# Side-chain swaps in a minibinder against a Lentibacillus phosphatase

The target is a protein-tyrosine-phosphatase from Lentibacillus sp. JNUCC-1, or possibly one domain of it. The site comprises an exposed strand, the loop that follows it and an adjoining helix. All structures and binding outcomes here come from computational prediction, and none has been measured experimentally.

Target sequence: MPLGLEGKYILLELPYDHVPDYTTNVVFEMQIAGYVPIISQPERNDEMTENPDKLYRLVKNGALVQLGAANVAGKGGKKVAKFTERLIKANQAHIIATGRQPRVKNKLFVQSAYQQVKKAAGSERVIQLKNNLDAIVTGKTLLLNPPERVTQKRWFF

Starting binder, 88 residues: DPDRAFELVVYYRDARSGKRYSVRARQADPRAALQLLKGMGVPADAEVVPDGDRLTLRVPGEPDVVLAPGRLARYRDLTLSFRPIPAD

Here is the predicted structure of the unmutated complex.
């Protein structure tokens, strides 16, 4: 369920090798003030990939997740791409985007990312991700499914 | 430009590892910048005052900290970088 907040999304970029100890408090402070934090590219954060419950707890508490289109499309490596797929299936990914400049090159990465999502999780998930992006861009509240946990051992099954 | 956003980067030293890191928030609203700072330990009664391309962080009982493009500012153990982001 939405936290009663519209149009006030903040993109939060964390270090690559570290989840700062204050991250939970930052998310909390933003939410109290009427903002919805978006965690950018957790698939590039070493601590989140090693311990996915760190991201799960943030999402459970109302944070959103933006995946990198290049990473979903496989340009950041197969392991990173597989992690993004698991996040998508577990309702822990809400938008796919690239940098701030949606030019032709960025459109190709986004198109490739959506094709990968369609292949891995079906057309309905692609529609959901696109609808989420439209809602964020237009300042509307997202309708969210509860997140499920993701484990590091997915590839052994 | 009505699409202009700003970027606040907060540099800090992680007490456990001793390593230096940064956190970046991108937002068009100075109020959001304040919330990142409060989440990182700036007192709850702090305020931000926008003035053109600058922000002033006001913490009662402490000197003002001016956040201006192209300049680093310091508040206690935090180093702050602020800049408007051009629309493209």
């Amino acid at each position: 369920m939405p936290l009663g907040l519209e149009g006030k999304y903040i993109l939060l970029e964390l270090p690559y090798d570290h989840v700062p100890d204050y991250t939970t408090n930052v998310v909390f402070e933003m939410q109290i003030a009427g903002y919805v934090p978006i965690i950018s590219q957790p698939e590039r954060n070493d601590e989140m990939t090693e311990n996915p419950d760190k991201l799960y707890r943030l999402v459970k508490n109302g944070a959103l997740v933006q995946l990198g289109a290049a990473n979903v499309a496989g340009k950041g490596g197969k392991k990173v791409a597989k992690f993004t797929e698991r996040l998508i299936k577990a309702n822990q990914a809400h938008i796919i985007a690239t940098g701030r400049q949606p030019r032709v090159k960025n459109k190709l990465f986004v198109q490739s990312a959506y094709q990968q999502v369609k292949k891995a999780a079906g057309s309905e998930r692609v529609i959901q991700l696109k609808n989420n992006l439209d809602a964020i861009v237009t300042g509307k509240t997202l309708l969210l499914n509860p997140p499920e946990r993701v484990t590091q051992k997915r590839w052994f099954f | 430009d009505p699409d202009r956003a700003f970027e606040l980067v907060v540099y800090y030293r992680d007490a456990r590892s001793g390593k230096r890191y940064s956190v970046r928030a991108r937002q068009a609203d100075p109020r959001a910048a304040l919330q990142l700072l409060k989440g990182m330990g700036v007192p709850a009664d702090a305020e931000v005052v926008p003035d053109g391309d600058r922000l002033t962080l006001r913490v009662p009982g402490e000197p003002d900290v001016v956040l201006a493009p192209g300049r680093l500012a310091r508040y206690r153990d935090l180093t702050l970088s602020f800049r408007p982001i051009p629309a493209d």

Initially, the binder's second strand pairs through R24 and R26 with the target backbone at E13 and L11. The binder's first helix lies against the target helix spanning Y22 to A33. Each design is made from the best design so far and compared with it.

## Y21->H/Q35->A

Binder Y21, on the second strand, packs against target P15, D17 and H18. Binder Q35, on the first helix, meets target E29, M30 and A33. Our model estimates that Y21->H/Q35->A greatly boosts binding, and both swaps are kept.

H21 stays against P15 and H18 and hydrogen-bonds to D17. A35 still touches E29 and M30, and binder K38 now reaches E29. Histidine may suit the polar loop, and alanine may let the helices settle together, but their contributions cannot be separated.

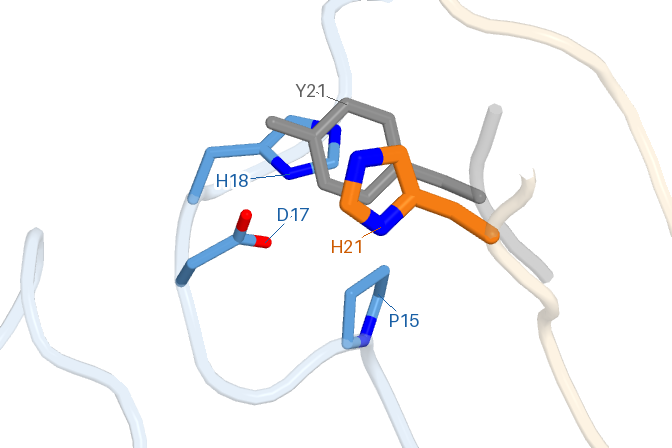
Y21->H beside target P15, D17 and H18, with the old side chain in gray, the new one in orange and target residues in blue. Here and below, any dashes link polar atoms that lie close in one sampled model; some don't hold up in repeat predictions, and the text doesn't count them.

## G39->H

Binder G39, in the first helix, only grazes target Y22, N25, V26 and E29. Relative to the best design so far, G39->H seems to strongly disfavor complex formation.

H39 packs against N25, V26 and E29, but binder Y12 and V23 lose their packing on target Y22. The ring probably wedges the helices apart where glycine allows a close approach.

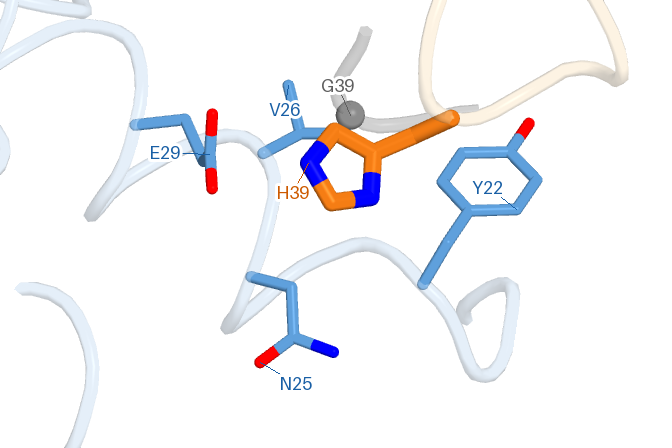
G39->H with target Y22, N25, V26 and E29.

## V23->G

Binder V23, on the second strand, rests against target Y22. Engineered into the best design so far, V23->G is predicted to loosen binding.

G23 makes only glancing contact with target E13 and Y22. The likely costs are lost hydrophobic packing and a more flexible strand.

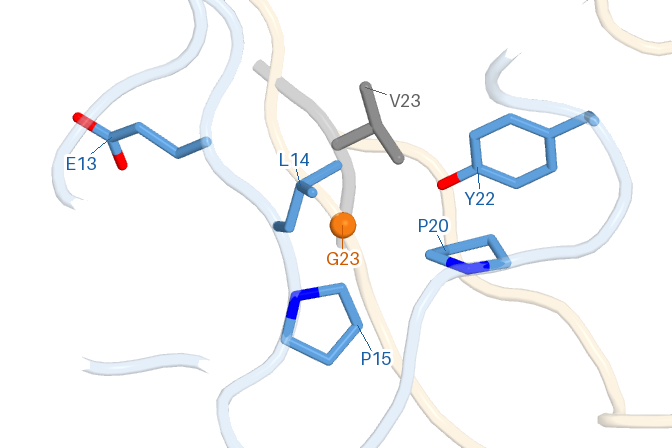
V23->G with target E13, L14, P15, P20 and Y22.

## R31->E/G39->V

In the first helix, binder R31 hydrogen-bonds to the backbone of target A33 and packs against Y35, while G39 skims the target helix. When R31->E/G39->V is put into the binder, predicted affinity falls sharply.

The complex cannot be modelled with confidence, so the new contacts are unknown. Glutamate cannot donate arginine's hydrogen bond, and valine may crowd position 39 as histidine seems to. Either or both could be responsible.

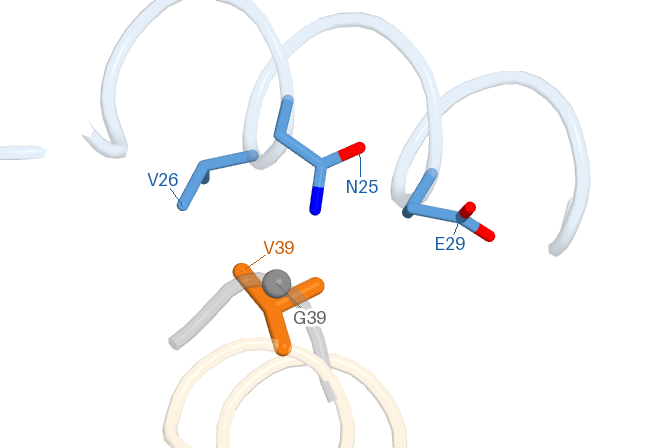
G39->V with target N25, V26 and E29.

## D29->L

Binder D29, in the loop before the first helix, packs against target Y35 and hydrogen-bonds to it. With D29->L, the binder's modelled hold on the target loosens.

L29 merely brushes target E6, G7 and Y35. Leucine is close to aspartate in size but cannot accept a hydrogen bond from the tyrosine hydroxyl, which plausibly explains the loss.

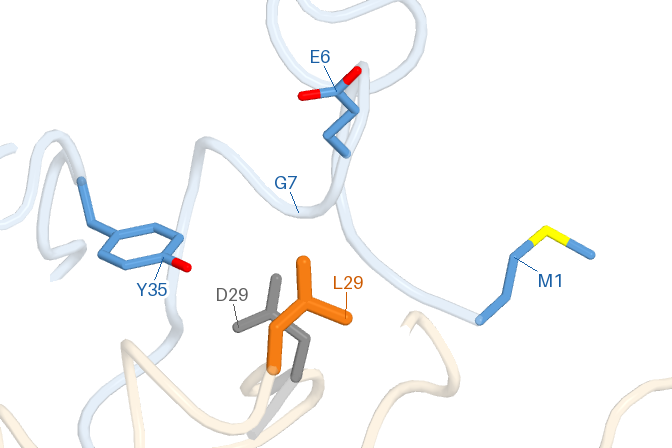
D29->L with target M1, E6, G7 and Y35.

## A28->L

Binder A28, at the end of the second strand, scarcely reaches target I10. Our model estimates that A28->L boosts binding substantially, and the swap joins H21 and A35 in the best design so far.

L28 packs against I10, apparently filling hydrophobic space that alanine leaves open. Farther away, binder R16 and K38 form salt bridges with target D21 and E29, respectively, and binder Y12 packs against target P20. The whole binder may therefore sit more snugly.

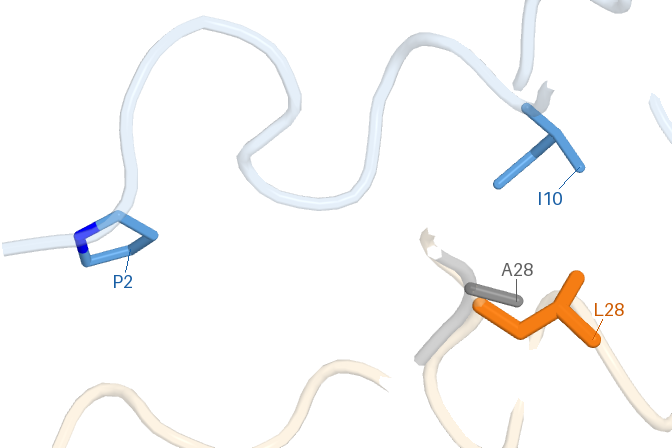
A28->L with target P2 and I10.

## R16->Y/D29->F

Binder loop residue R16 forms a salt bridge with target D21, and binder D29 hydrogen-bonds to target Y35. Compared with the best design so far, R16->Y/D29->F appears to weigh heavily against complex formation.

Y16 has no stable target contact, and F29 lies against target E6 and G7 instead of Y35. The K38 salt bridge also disappears. The effects are not separable, although losing the bond to Y35 fits the earlier leucine result.

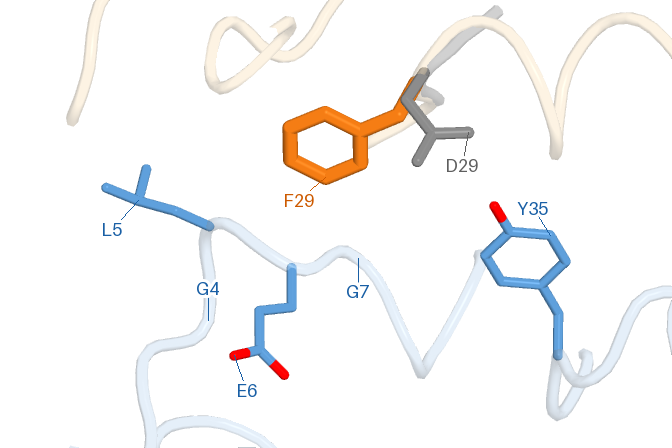
D29->F with target G4, L5, E6, G7 and Y35.

## A35->P/D88->A

Binder A35 packs against target E29 and M30, while the C-terminal D88 makes no lasting contact. Engineered into the best design so far, A35->P/D88->A leaves predicted binding about the same, and neither swap is kept.

P35 additionally reaches target A33 and Y35, and A88 grazes target P2. Binder Q27 gains hydrogen bonds to the target backbone and packs against I10. However, binder R24 loses its salt bridge, L28 its packing and D29 its hydrogen bond, so gains and losses may cancel.

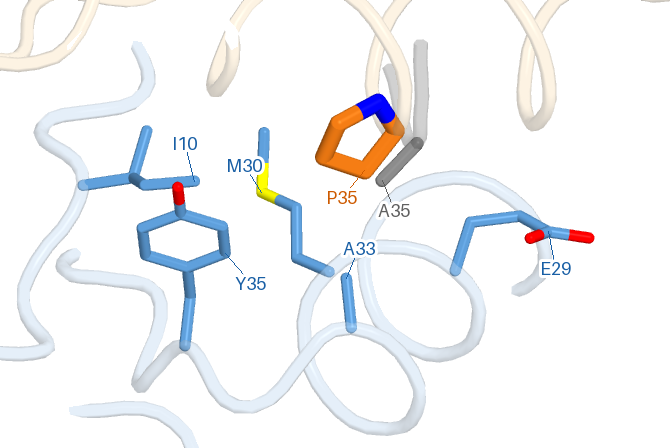
A35->P with target I10, E29, M30, A33 and Y35.

## R24->H/R31->W

Binder R24 pairs with the backbone of target E13 and forms a salt bridge with its side chain. Binder R31 hydrogen-bonds to the target A33 backbone and packs against A33 and Y35. When R24->H/R31->W is introduced, computed affinity falls.

H24 keeps the strand pairing but not the salt bridge, and W31 hardly touches Y35. Neither ring reproduces arginine's long, charged reach, though the loss cannot be assigned to one position.

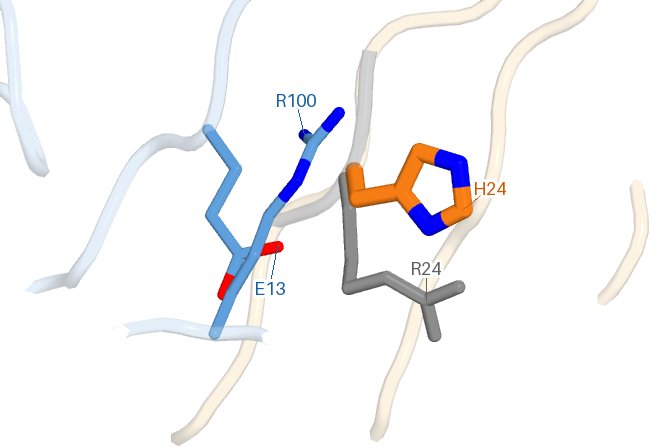
R24->H with target E13 and R100.

## P2->F

Binder P2, near the N terminus, has no consistent contact with the target. With P2->F, the predicted hold on the target is essentially unchanged, and the swap is dropped.

F2 is also away from the interface, so its ring presumably has no target surface to cover.

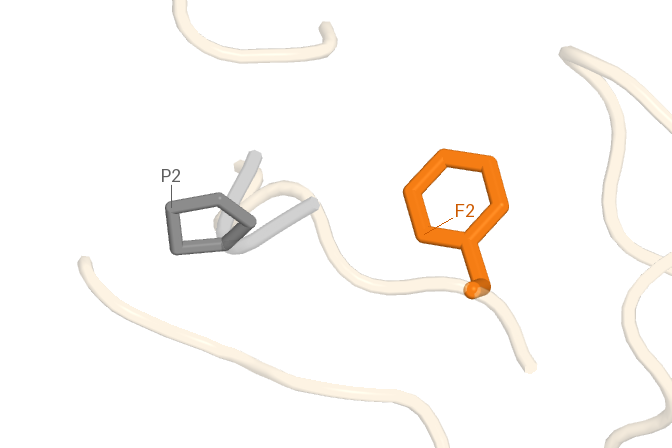
P2->F, with the old binder laid onto the new pose and no target residue near enough to draw.

## D29->L, with L28 present

Binder D29, now next to L28, still packs against and hydrogen-bonds to target Y35. Our model estimates that D29->L greatly diminishes binding in this background.

L29 packs against target E6 and G7 instead. Binder R31 loses its hydrogen bond to target A33, and binder A35 and K38 lose interactions with target E29. This suggests that the aspartate helps position the following helix, a role neither leucine nor phenylalanine appears to fill.

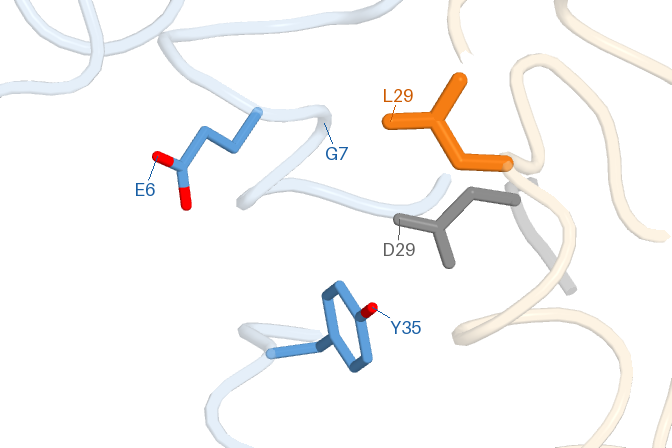
D29->L with target E6, G7 and Y35.

## A25->V

Binder A25, between the strand-pairing arginines, lightly touches target I10, L11 and L12. Relative to the best design so far, A25->V seems to disfavor complex formation.

V25 packs against L12, but binder R26 loses its backbone bond and packing with target L11, along with its salt bridge to E13. The branched side chain probably pushes the paired strands apart.

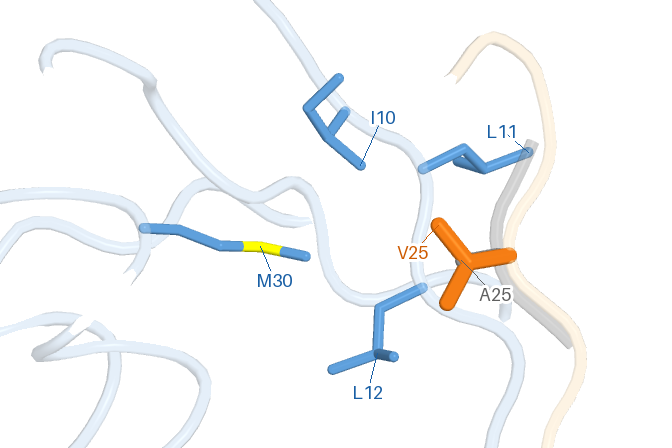
A25->V with target I10, L11, L12 and M30.

## R16->K

Binder R16 reaches from its loop to form a salt bridge with target D21. Engineered into the best design so far, R16->K is expected to roughly preserve binding, and it is not retained.

K16 keeps the charge but makes no steady contact. The bridge thus seems dispensable, which points to D29->F as the likelier problem in R16->Y/D29->F, although tyrosine is never tested alone.

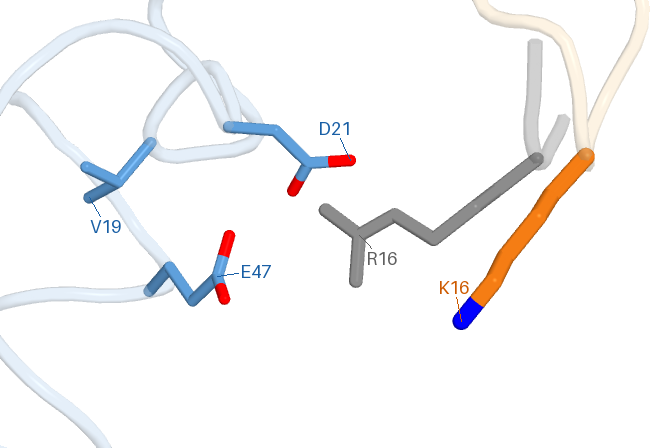
R16->K with target V19, D21 and E47.

## K38->D

Binder K38, on the first helix, packs against target E29 and forms a salt bridge with it. When K38->D is put into the binder, predicted affinity drops.

D38 still touches E29, but now places one negative charge beside another. Replacing attraction with repulsion is the probable cause.

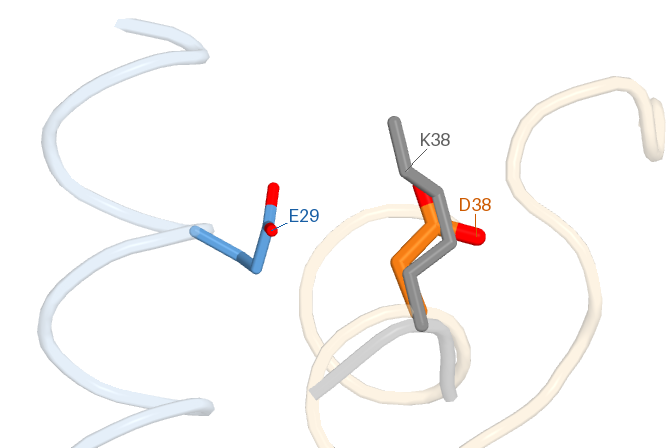
K38->D with target E29.

## A32->Q

Binder A32, in the first helix, sits against target I10 and Y35, with a backbone hydrogen bond to the latter. With A32->Q, the modelled hold on the target loosens markedly.

Q32 still packs there and reaches the backbone of target G7 with a hydrogen bond. However, binder D29 loses contact with Y35, and binder R26 stops packing against target L11. Glutamine appears too large for this space, displacing more useful interactions than it adds.

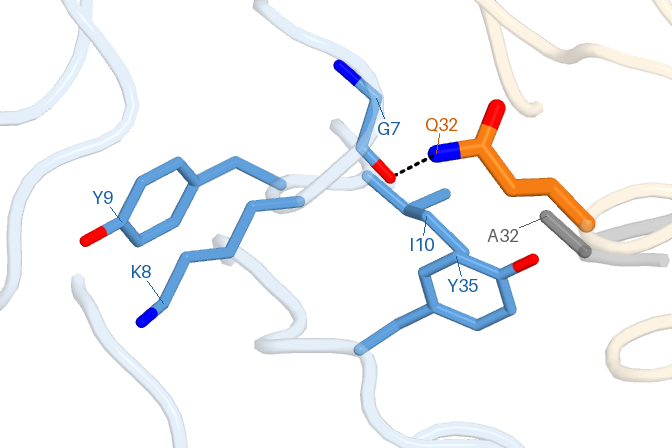
A32->Q with target G7, K8, Y9, I10 and Y35.

## L78->R

Binder L78, on the seventh strand, makes no sustained contact with the target. Our model estimates that L78->R boosts binding, and the swap is carried forward.

R78 is also out of contact, and binder Y12 loses its hydrogen bond to target H18 and its packing against P20. The contacts do not explain the gain.

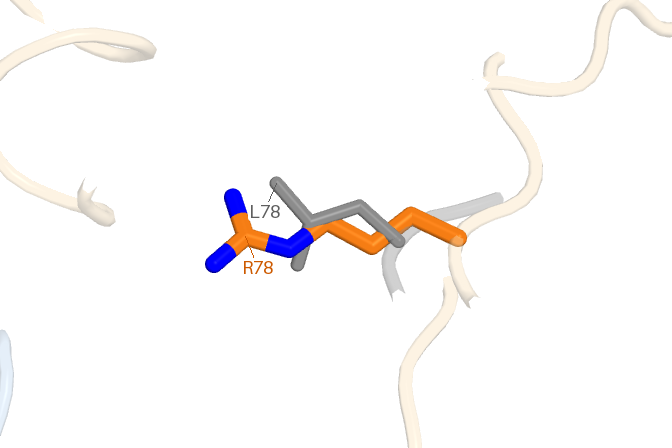
L78->R, with no target residue near enough to draw.

## S17->T

Binder loop residue S17 does not steadily touch the target. Relative to the best design so far, S17->T seems to leave complex formation largely unaffected, and serine stays.

T17 likewise finds no partner, so its extra methyl group probably has little to act on.

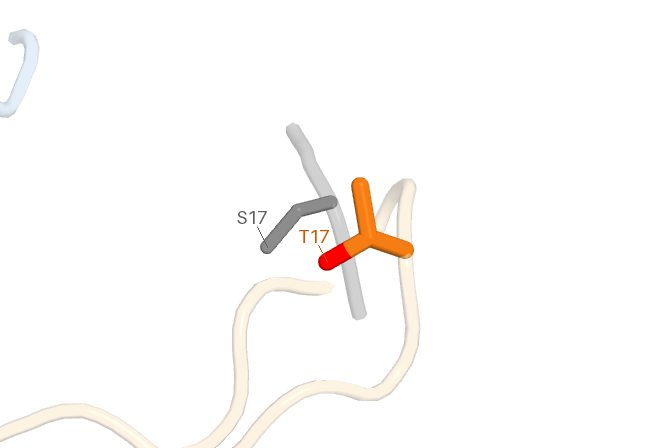
S17->T, with no target residue within drawing range.

## A15->P

Binder A15, in the same loop, has no persistent target contact. Engineered into the best design so far, A15->P is predicted to leave binding much as it is, and it is not adopted.

The proline also stays clear of the target, and the loop apparently tolerates its restricted backbone.

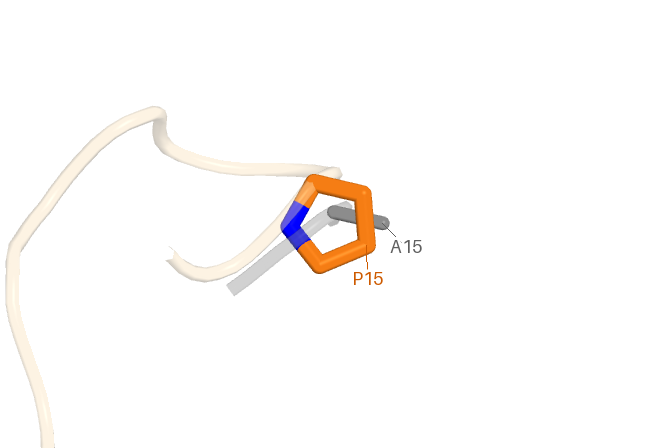
A15->P, with no target residue close enough to show.

## The best design overall

The best design carries Y21->H/A28->L/Q35->A/L78->R. It is predicted to bind far better than the starting binder, and its interface is modelled with confidence.

Final sequence: DPDRAFELVVYYRDARSGKRHSVRARQLDPRAALALLKGMGVPADAEVVPDGDRLTLRVPGEPDVVLAPGRLARYRDRTLSFRPIPAD

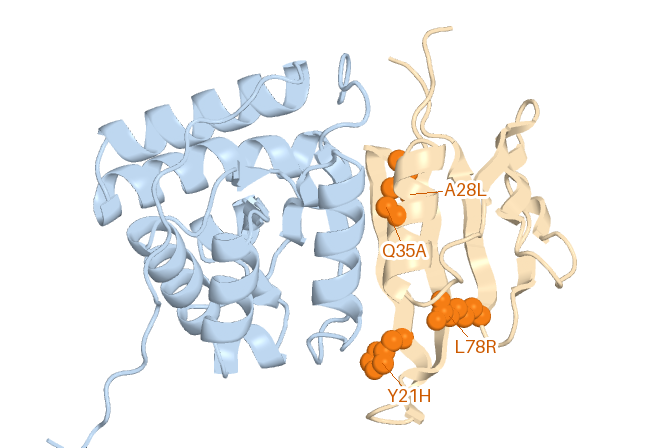
The whole final complex, with the target in pale blue, the binder in pale orange and the side chains that differ from the start as orange spheres.

## What the target wants from a binder

Along the target strand, the predictions favor backbone pairing from binder R24 and R26 to target E13 and L11. A small alanine fits between these arginines, and R24 also complements the charge of E13. On either side they favor hydrophobic packing, with binder V23 against target Y22 and binder L28 against target I10. Binder Y12, L36 and M40 also cover target Y22, V26 and M30, but are never varied.

Around target Y35 and A33, the predictions favor a hydrogen-bond acceptor at binder position 29 and a small side chain at 32. Arginine at 31 also appears useful, though it is only replaced in paired swaps. Along the target helix, they favor lysine at 38 opposite E29 and glycine at 39. Histidine at 21 and alanine at 35 are favored as a pair, and arginine at 78 for no evident structural reason.

The predictions argue against added bulk at binder positions 25, 32 and 39, glycine at 23, hydrophobic replacements at 29 and negative charge at 38. A new contact at the swapped residue seems to help little when it displaces the strand pairing or the helix around it.